Side-chain replacements in a nanobody against the phosphatase PhoE

The starting design was a 124-residue nanobody set against the broad specificity phosphatase PhoE from Actinomycetes, with CDR2 and CDR3 resting on a helix and its neighbouring loops. All structures and binding outcomes here were computed rather than measured.

Target: MELVLVRHATSTRSRVGVWGRLYDAPLVDGFEEQLAETRAALESLEKSKVYSSPLLRCLESAAFIFPQKAVRIVEEFRAYHSGFFEEKTEAFIREHNPEYMSLSYRDRFLRPYFDEESMEAQASRVERGILRVLGEGAPISVIVAHYSTINIIAHIGSLNWETDTYADGTYDVAEGAFIRKRVDPVVVLAGIRDRIGRKKSGPPACERRGGNA

Starting nanobody, numbered sequentially along the chain: QVQLQESGGGLVQAGGSLRLSCAASGRTSSLYIMGWFRQAPGKEREFVATVFRSSGRTVYADFVKGRFTLSRDNAKNMVYLQMNSLKPEDTAVYYCGADENLIELNSPEGFDYWGQGTQVTVSS

Backbone model:
């Protein structure tokens, strides 16, 4: 089975540098130029099924790339919740919570200092979405989603919380671009089961440091 | 609950134009997508055009090729399909559809509400 992982085009929200993964902004005007190469590469893929995050920026991207295909909406592929930092700029975060900006991507999600969705919660829901995709069994599955969702999917079966291979942009997919990854459904299922079996160990014990403590 | 009512169908010569209208009533604030599908005799209902109500972004089937234009008036809960350069193969019953549950795009299975349809007949 082949996965084609597409990052949505630029939204009106990402233009202003505000953190807010769940805010449901549309694509910017002119997004068609950003998606032109991706559409040309993907629109005629035979024997493919198309899946999308429910957020408007992904829906508009998917509808533009695949006007002739049913686009299946998968709630589990939504962007992660950034908690207190929803609707905040990076400048605000640097001014009021500078210690947060020094954490690794992994540490920010394993230790939710500001009510953000944990990486474990995010991985679990994305895995449920992937189980649906695998169960439908198309030779090619296209998934239109978000930067973090794409990286979770690309690392299923080999998620390693200690090495940050997951959080630090192993796949640096640009907005409107895609990557292709060949997967074996049996290996992916075994990897999910293995991750669940290891959750007994838990993350390393570490003192929590909040910006307002 | 939402009700949809189509109008504007009829008989037209090839190369002509028609404008279809769809009026939505009831709990229309819950609708994400509205649009048009069509069904020729003996064929399945097929996607023509949709609009995202929040952004106004439109999506068209490839066979449209710029001949049809979808527009909306959210204040009146109306969706319009301007059909130009009509061909005999455009002959079908045209259905207005609306999506509340956001299950699937570009397919009849993703739509929760349907009008009764309006006949469009294009003579050669």
């Amino acid at each position: 089975m082949e996965l084609v992982l597409v990052r949505h085009a630029t939204s009106t929200r990402s233009r202003v540098g505000v953190w807010g993964r769940l805010y449901d902004a549309p694509l910017v005007d002119g997004f068609e130029e950003q998606l032109a190469e991706t559409r040309a590469a993907l629109e005629s893929l035979e024997k493919s099924k198309v899946y999308s995050s429910p957020l408007l920026r992904c829906l508009e991207s998917a509808a533009f790339i695949f006007p002739q295909k049913a686009v299946r909406i998968v709630e589990e592929f939504r962007a992660y919740h950034s908690g207190f930092f929803e609707e905040k700029t990076e400048a605000f975060i640097r001014e009021h919570n500078p210690e947060y900006m020094s954490l690794s991507y992994r540490d920010r999600f394993l230790r939710p200092y500001f009510d953000e969705e944990s990486m474990e919660a995010q991985a679990s829901r994305v895995e449920r979405g992937i189980l649906r995709v695998l169960g439908e069994g198309a030779p090619i599955s296209v998934i239109v989603a978000h930067y973090s969702t794409i990286n979770i999917i690309a690392h299923i079966g080999s998620l390693n919380w200690e090495t940050d291979t997951y959080a630090d942009g192993t796949y640096d997919v640009a907005e409107g671009a895609f990557i292709r990854k060949r997967v074996d459904p049996v290996v992916v299922l075994a990897g999910i089961r293995d991750r669940i079996g290891r959750k007994k160990s838990g993350p390393p014990a570490c003192e929590r440091r909040g910006g307002n403590a | 609950q939402v009700q949809l009512q189509e109008s504007g169908g009829g008989l037209v010569q090839a190369g002509g134009s028609l404008r279809l209208s769809c009026a939505a009533s009831g709990r229309t604030s819950s609708l994400y997508i509205m649009g048009w599908f069509r069904q020729a005799p003996g064929k399945e209902r097929e996607f023509v055009a949709t609009v995202f109500r929040s952004s106004g972004r439109t999506v068209y089937a490839d066979f449209v090729k710029g001949r049809f234009t979808l527009s909306r008036d959210n204040a009146k809960n109306m969706v319009y399909l301007q059909m130009n350069s009509l061909k005999p193969e455009d002959t079908a019953v045209y259905y207005c559809g609306a999506d509340e549950n956001l299950i699937e795009l570009n397919s009849p299975e993703g739509f929760d509400y349907w009008g009764q349809g309006t006949q469009v007949t294009v003579s050669s």

In CDR2, Phe52 lay across the target helix, Ser55 and Arg57 converged on target Glu60, and Val59 touched the helix end. Framework Asp62 met target Gln68. In CDR3, Leu102 through Asn106 ran alongside target residues 66 to 73, forming hydrogen bonds to their backbone. This design was the first baseline.

Round 1 put glycine in place of Ser55 and arginine in place of Leu102. Predicted binding was greatly reduced. Ser55 had touched target Pro26 and hydrogen-bonded to Glu60, while Leu102 had rested on target Leu59 and Ile73. The variant could not be placed reliably. Losing the hydroxyl, bringing a charge to a hydrophobic patch, or both may have been responsible.

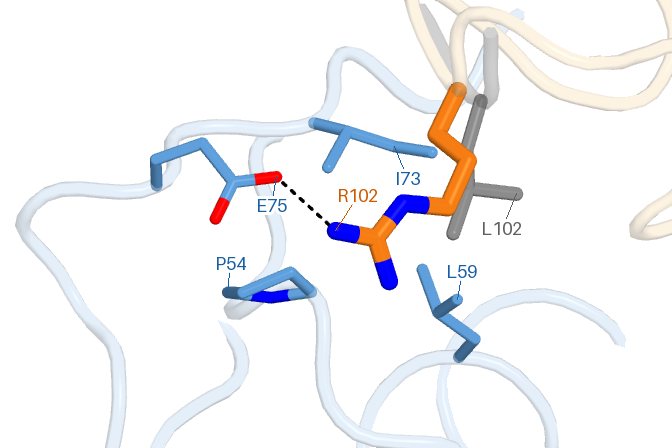
Arginine (orange) in place of Leu102 (gray), with target Pro54, Leu59, Ile73 and Glu75 in blue. In every panel, a dashed line is a polar contact in that particular model; the text goes by what most predictions agree on, which may be fewer bonds.

Round 2 tried aspartate in place of Ser54 and isoleucine in place of Val59, and the variant was predicted to bind much more weakly. Ser54 had only grazed target Leu56, and aspartate found no lasting partner. Isoleucine kept valine's contact with target Ala63 but lost Pro67, and binder Phe52 came off Ala63. New contacts, including a salt bridge from binder Asp62 to target Arg39, did not compensate. Extra bulk at position 59 may have unsettled CDR2, though the added charge could also have mattered.

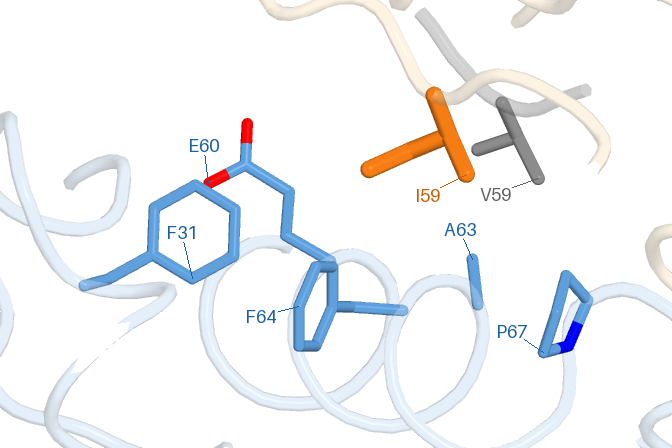
Isoleucine in place of Val59, with target Phe31, Glu60, Ala63, Phe64 and Pro67.

In round 3, tyrosine went in place of both Arg57 and Glu104, which was predicted to impair binding severely. Tyr57 still lay against target Phe31 and Glu60, but arginine's salt bridges to Asp29 and Glu60 and its hydrogen bond to the Leu27 backbone were gone. Tyr104 hydrogen-bonded to target Arg72 and left Ala70, while binder Asn106 lost its bond to target Lys69. Removing a positive charge from between acidic residues was a plausible cost.

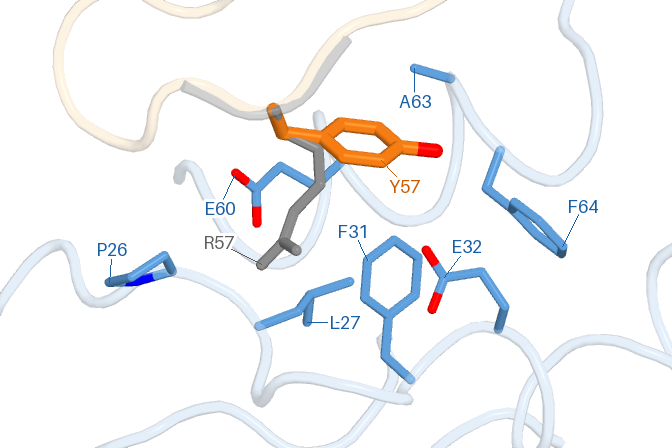
Tyrosine in place of Arg57, with target residues including Leu27, Phe31 and Glu60.

Round 4 tested alanine in place of Arg57 alone. Predicted binding was sharply reduced, and no dependable pose emerged. A methyl group can neither reach the target's Leu27 backbone nor pair with Asp29 and Glu60, so this single replacement suggested that arginine's length and charge anchored CDR2.

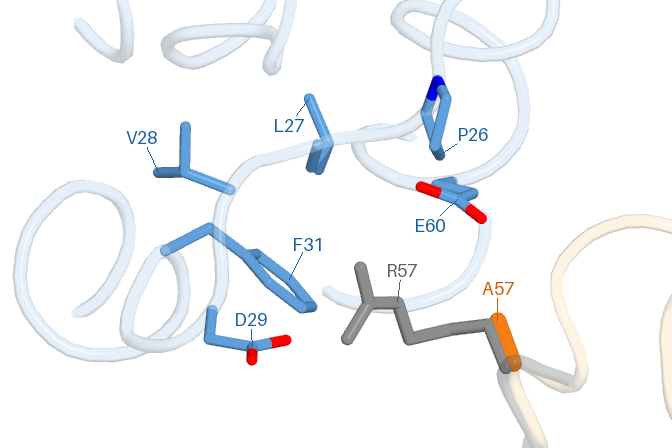
Alanine in place of Arg57, laid onto the baseline pose, with target Leu27, Asp29, Phe31 and Glu60.

Round 5 combined aspartate in place of Ser55 with glycine in place of Glu104. The pair was predicted to impair binding greatly, and the complex had no well-defined arrangement. Aspartate would face the like charge of target Glu60, serine's former partner. Glycine would give up packing against target Ala70 and Arg72 and might loosen CDR3. The two effects could not be separated.

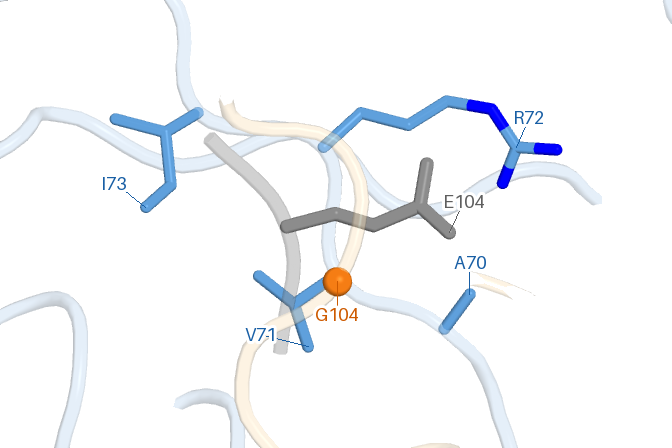
Glycine in place of Glu104, with target Ala70, Val71, Arg72 and Ile73.

With methionine in place of Ile103 and valine in place of Asn106, the round 6 variant was predicted to bind far more weakly. Its placement was uncertain. Asn106 had hydrogen-bonded to the backbone of target Phe66 and Lys69, which valine's side chain cannot do. Ile103 had bonded to target Ile73 through its main chain, which methionine retains, so valine seemed the likelier cause.

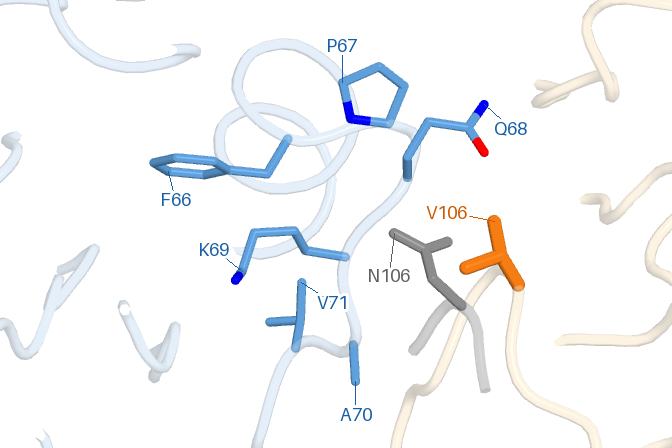
Valine in place of Asn106, with the target loop from Phe66 to Val71.

Round 7 put arginine in place of Phe52, and predicted binding was heavily reduced. The phenyl ring had covered target Leu56, Leu59, Glu60 and Ala63, and without it no credible pose was found. Although Glu60 offered a possible charge partner, this mostly nonpolar helix face apparently suited a flat hydrophobic ring better.

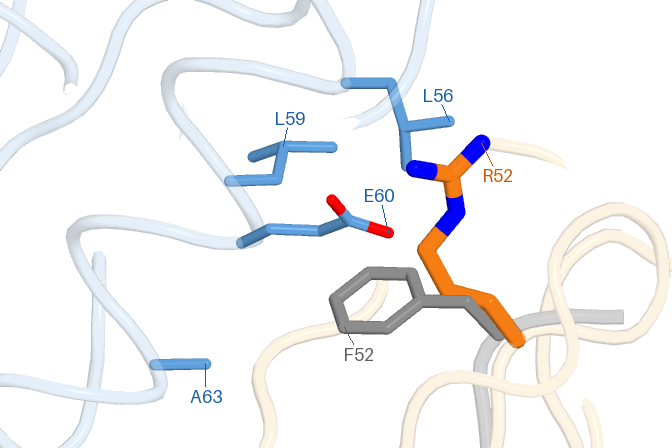
Arginine in place of Phe52, laid onto the baseline pose, with target Leu56, Leu59, Glu60 and Ala63.

Round 8 introduced aspartate in place of Leu102 and glutamine in place of Asn106. Predicted binding was reduced, and the nanobody shifted. Asp102 left target Leu59 to touch Arg72 and bond to the Ile73 backbone. The longer Gln106 bonded to target Gln68 instead of the Phe66 and Lys69 backbone. Binder Tyr32 and Ile103 moved onto target Leu59, but Arg57 lost its bridge to target Asp29 and binder Val59 lost its packing. The new CDR3 contacts seemed to come at the expense of CDR2.

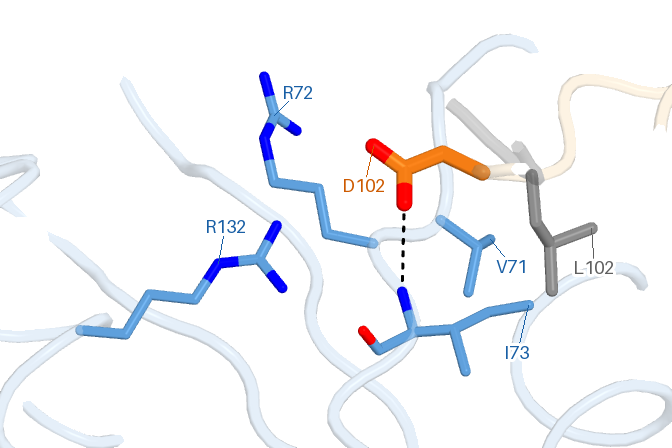
Aspartate in place of Leu102, the old binder laid onto the new pose, with target Val71, Arg72, Ile73 and Arg132.

Round 9 tried arginine in place of Ile103. It was predicted to improve binding and became the baseline. The main-chain hydrogen bond to target Ile73 persisted and nothing new formed, so the contacts did not explain the gain. A side chain with no packing role may simply have been better off polar.

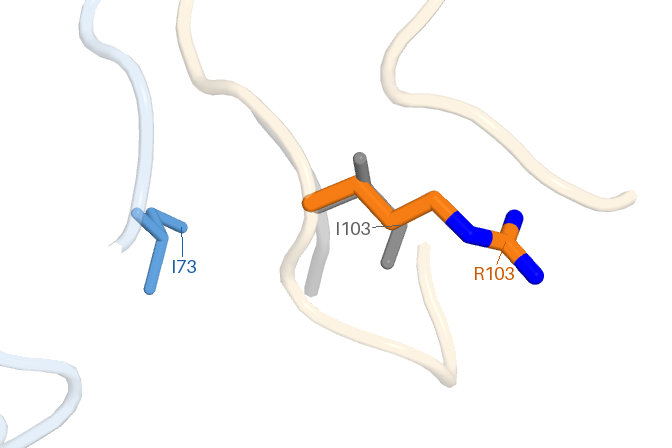
Arginine in place of Ile103, with target Ile73.

In round 10, tyrosine in place of Leu105 was predicted to impair binding severely. Leucine had nestled among target Leu59, Val71 and Ile73 while its backbone paired with that of Val71. The variant had no trustworthy pose, perhaps because the larger, rigid phenol could not fit there without pushing the backbones apart.

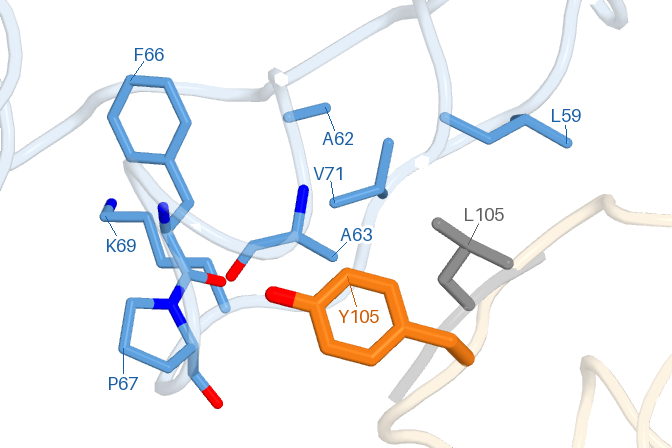
Tyrosine in place of Leu105, laid onto the baseline pose, with target Leu59, Ala63, Phe66 and Val71.

Round 11 paired serine in place of Val59 with tyrosine in place of Phe111. This variant was predicted to bind more tightly, and both replacements joined Arg103 in the baseline. Serine exchanged valine's packing against target Ala63 and Pro67 for a hydrogen bond to the Ala63 backbone, a natural role for a small hydroxyl near a helix end. Neither residue at 111 engaged the target steadily, but an indirect contribution could not be excluded.

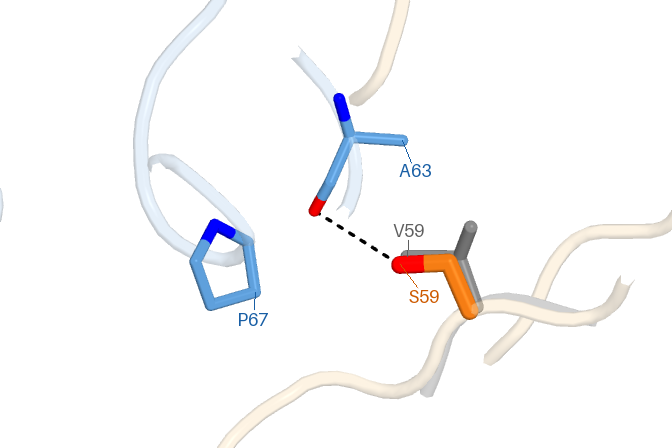
Serine in place of Val59, with target Ala63 and Pro67.

Round 12 put valine in place of Leu102. Predicted binding was essentially unchanged, and the baseline kept leucine. Valine still reached target Leu59 and Ile73, suggesting that a smaller aliphatic group sufficed. Elsewhere, binder Tyr32 picked up target Asp24 and Leu59, Leu105 traded target Ile73 for Ala63, and Phe52 lost Ala63.

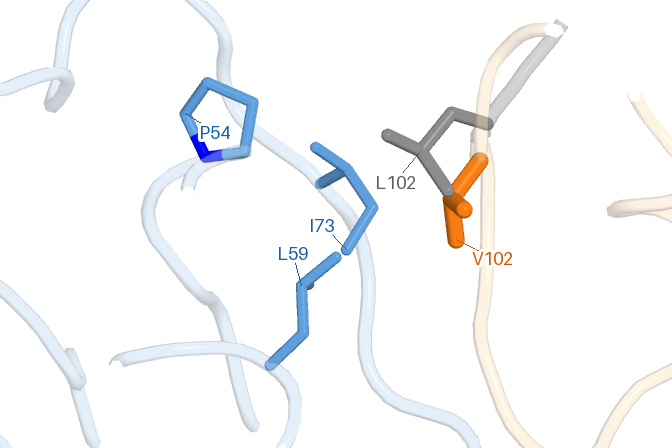
Valine in place of Leu102, with target Pro54, Leu59 and Ile73.

Round 13 brought leucine in place of Ser59 and valine in place of Glu104, and predicted binding was greatly reduced. The new leucine touched target Ala63 but could not supply serine's hydrogen bond. Val104 kept target Ala70 and lost Arg72. Binder Phe52, Leu105 and Asn106 also lost their contacts with target Ala63, Ile73 and Phe66, respectively. As in round 2, bulk at position 59 was a suspect, but it was not tested alone.

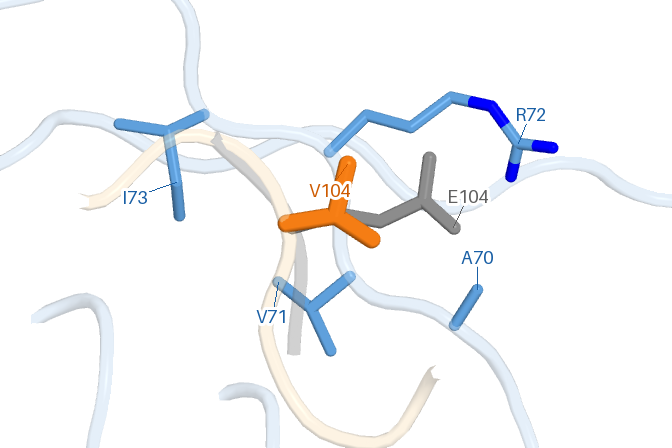
Valine in place of Glu104, with target Ala70, Val71, Arg72 and Ile73.

Round 14 tested lysine in place of Tyr32 and glutamine in place of Asp99. Predicted binding was improved, and both were carried into the baseline. Neither position held a consistent target contact before or after, and binder Glu104 stopped packing against target Arg72, so the contacts left the gain unexplained. Both replacements made the nanobody more positive, which may have suited the site's acidic residues, or they may have altered loop shape.

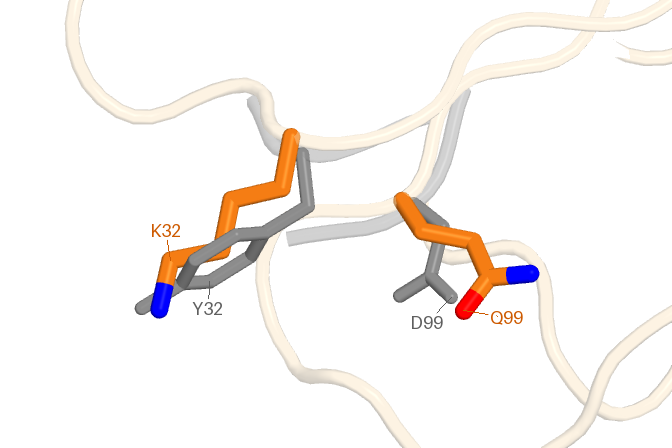
Lysine in place of Tyr32 and glutamine in place of Asp99, with no target residue near enough to draw.

With tryptophan in place of Phe52, the round 15 variant was predicted to bind much more weakly. The indole kept target Leu56 and Leu59 but lost Glu60 and Ala63. Binder Arg57 lost its bridge to target Asp29, and Ser59 its bond to target Ala63, although Glu104 regained target Arg72. The larger ring probably displaced its CDR2 neighbours.

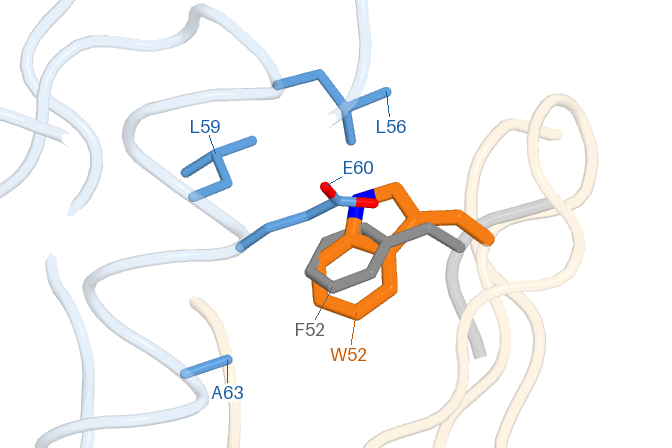
Tryptophan in place of Phe52, with target Leu56, Leu59, Glu60 and Ala63.

Round 16 put arginine in place of Ser55 and methionine in place of Arg103. Together they were predicted to impair binding greatly, leaving no reliable pose. Arginine may have been too large for serine's spot beside target Pro26 and Glu60, despite its complementary charge. Methionine could still offer a backbone bond to target Ile73 but removed the arginine favored in round 9, so either replacement could have contributed.

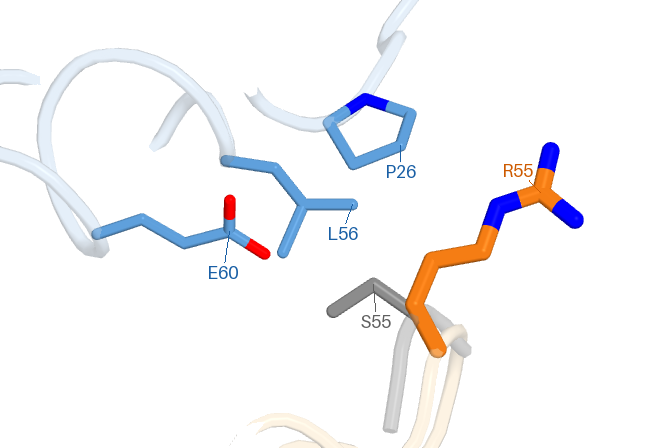
Arginine in place of Ser55, with target Pro26, Leu56 and Glu60.

The best design was the round 14 baseline, carrying Lys32, Ser59, Gln99, Arg103 and Tyr111. It was predicted to bind far more tightly than the start, with a confidently modelled interface.

Final nanobody: QVQLQESGGGLVQAGGSLRLSCAASGRTSSLKIMGWFRQAPGKEREFVATVFRSSGRTSYADFVKGRFTLSRDNAKNMVYLQMNSLKPEDTAVYYCGAQENLRELNSPEGYDYWGQGTQVTVSS

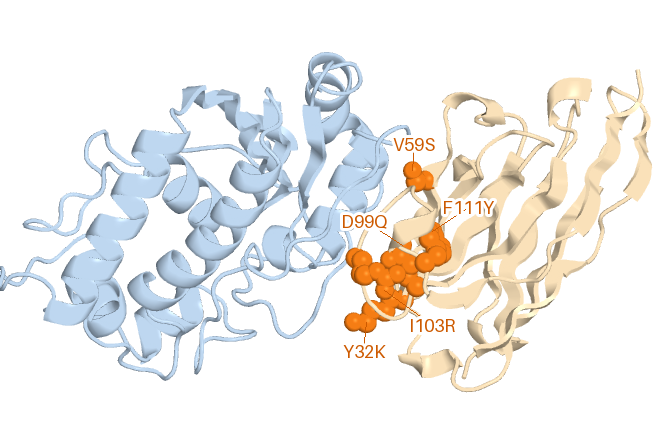
The whole final complex, with the target pale blue, the binder pale orange and side chains that differ from the start as orange spheres.

In CDR2, the predictions favored phenylalanine at 52 on the target helix and arginine at 57 between target Asp29 and Glu60. They also favored small hydroxyl side chains at 55 and 59, bonding to target Glu60 and the Ala63 backbone, though that evidence came only from paired replacements.

In CDR3, they favored leucine or valine at 102 and leucine at 105 against the target's Leu59 and Ile73 patch, with main-chain bonds from 103 and 105 to target Ile73 and Val71. Arginine was preferred to isoleucine at 103. Glu104 beside target Ala70 and Asn106 against the target loop backbone seemed worth keeping, although neither was replaced alone.

The predictions argued against larger rings at 52 or 105, arginine at 52 and loss of arginine at 57, and less directly against charge at 102 or bulk at 55 and 59. Predicted gains came from keeping the core intact and changing positions around it to polar or positively charged residues.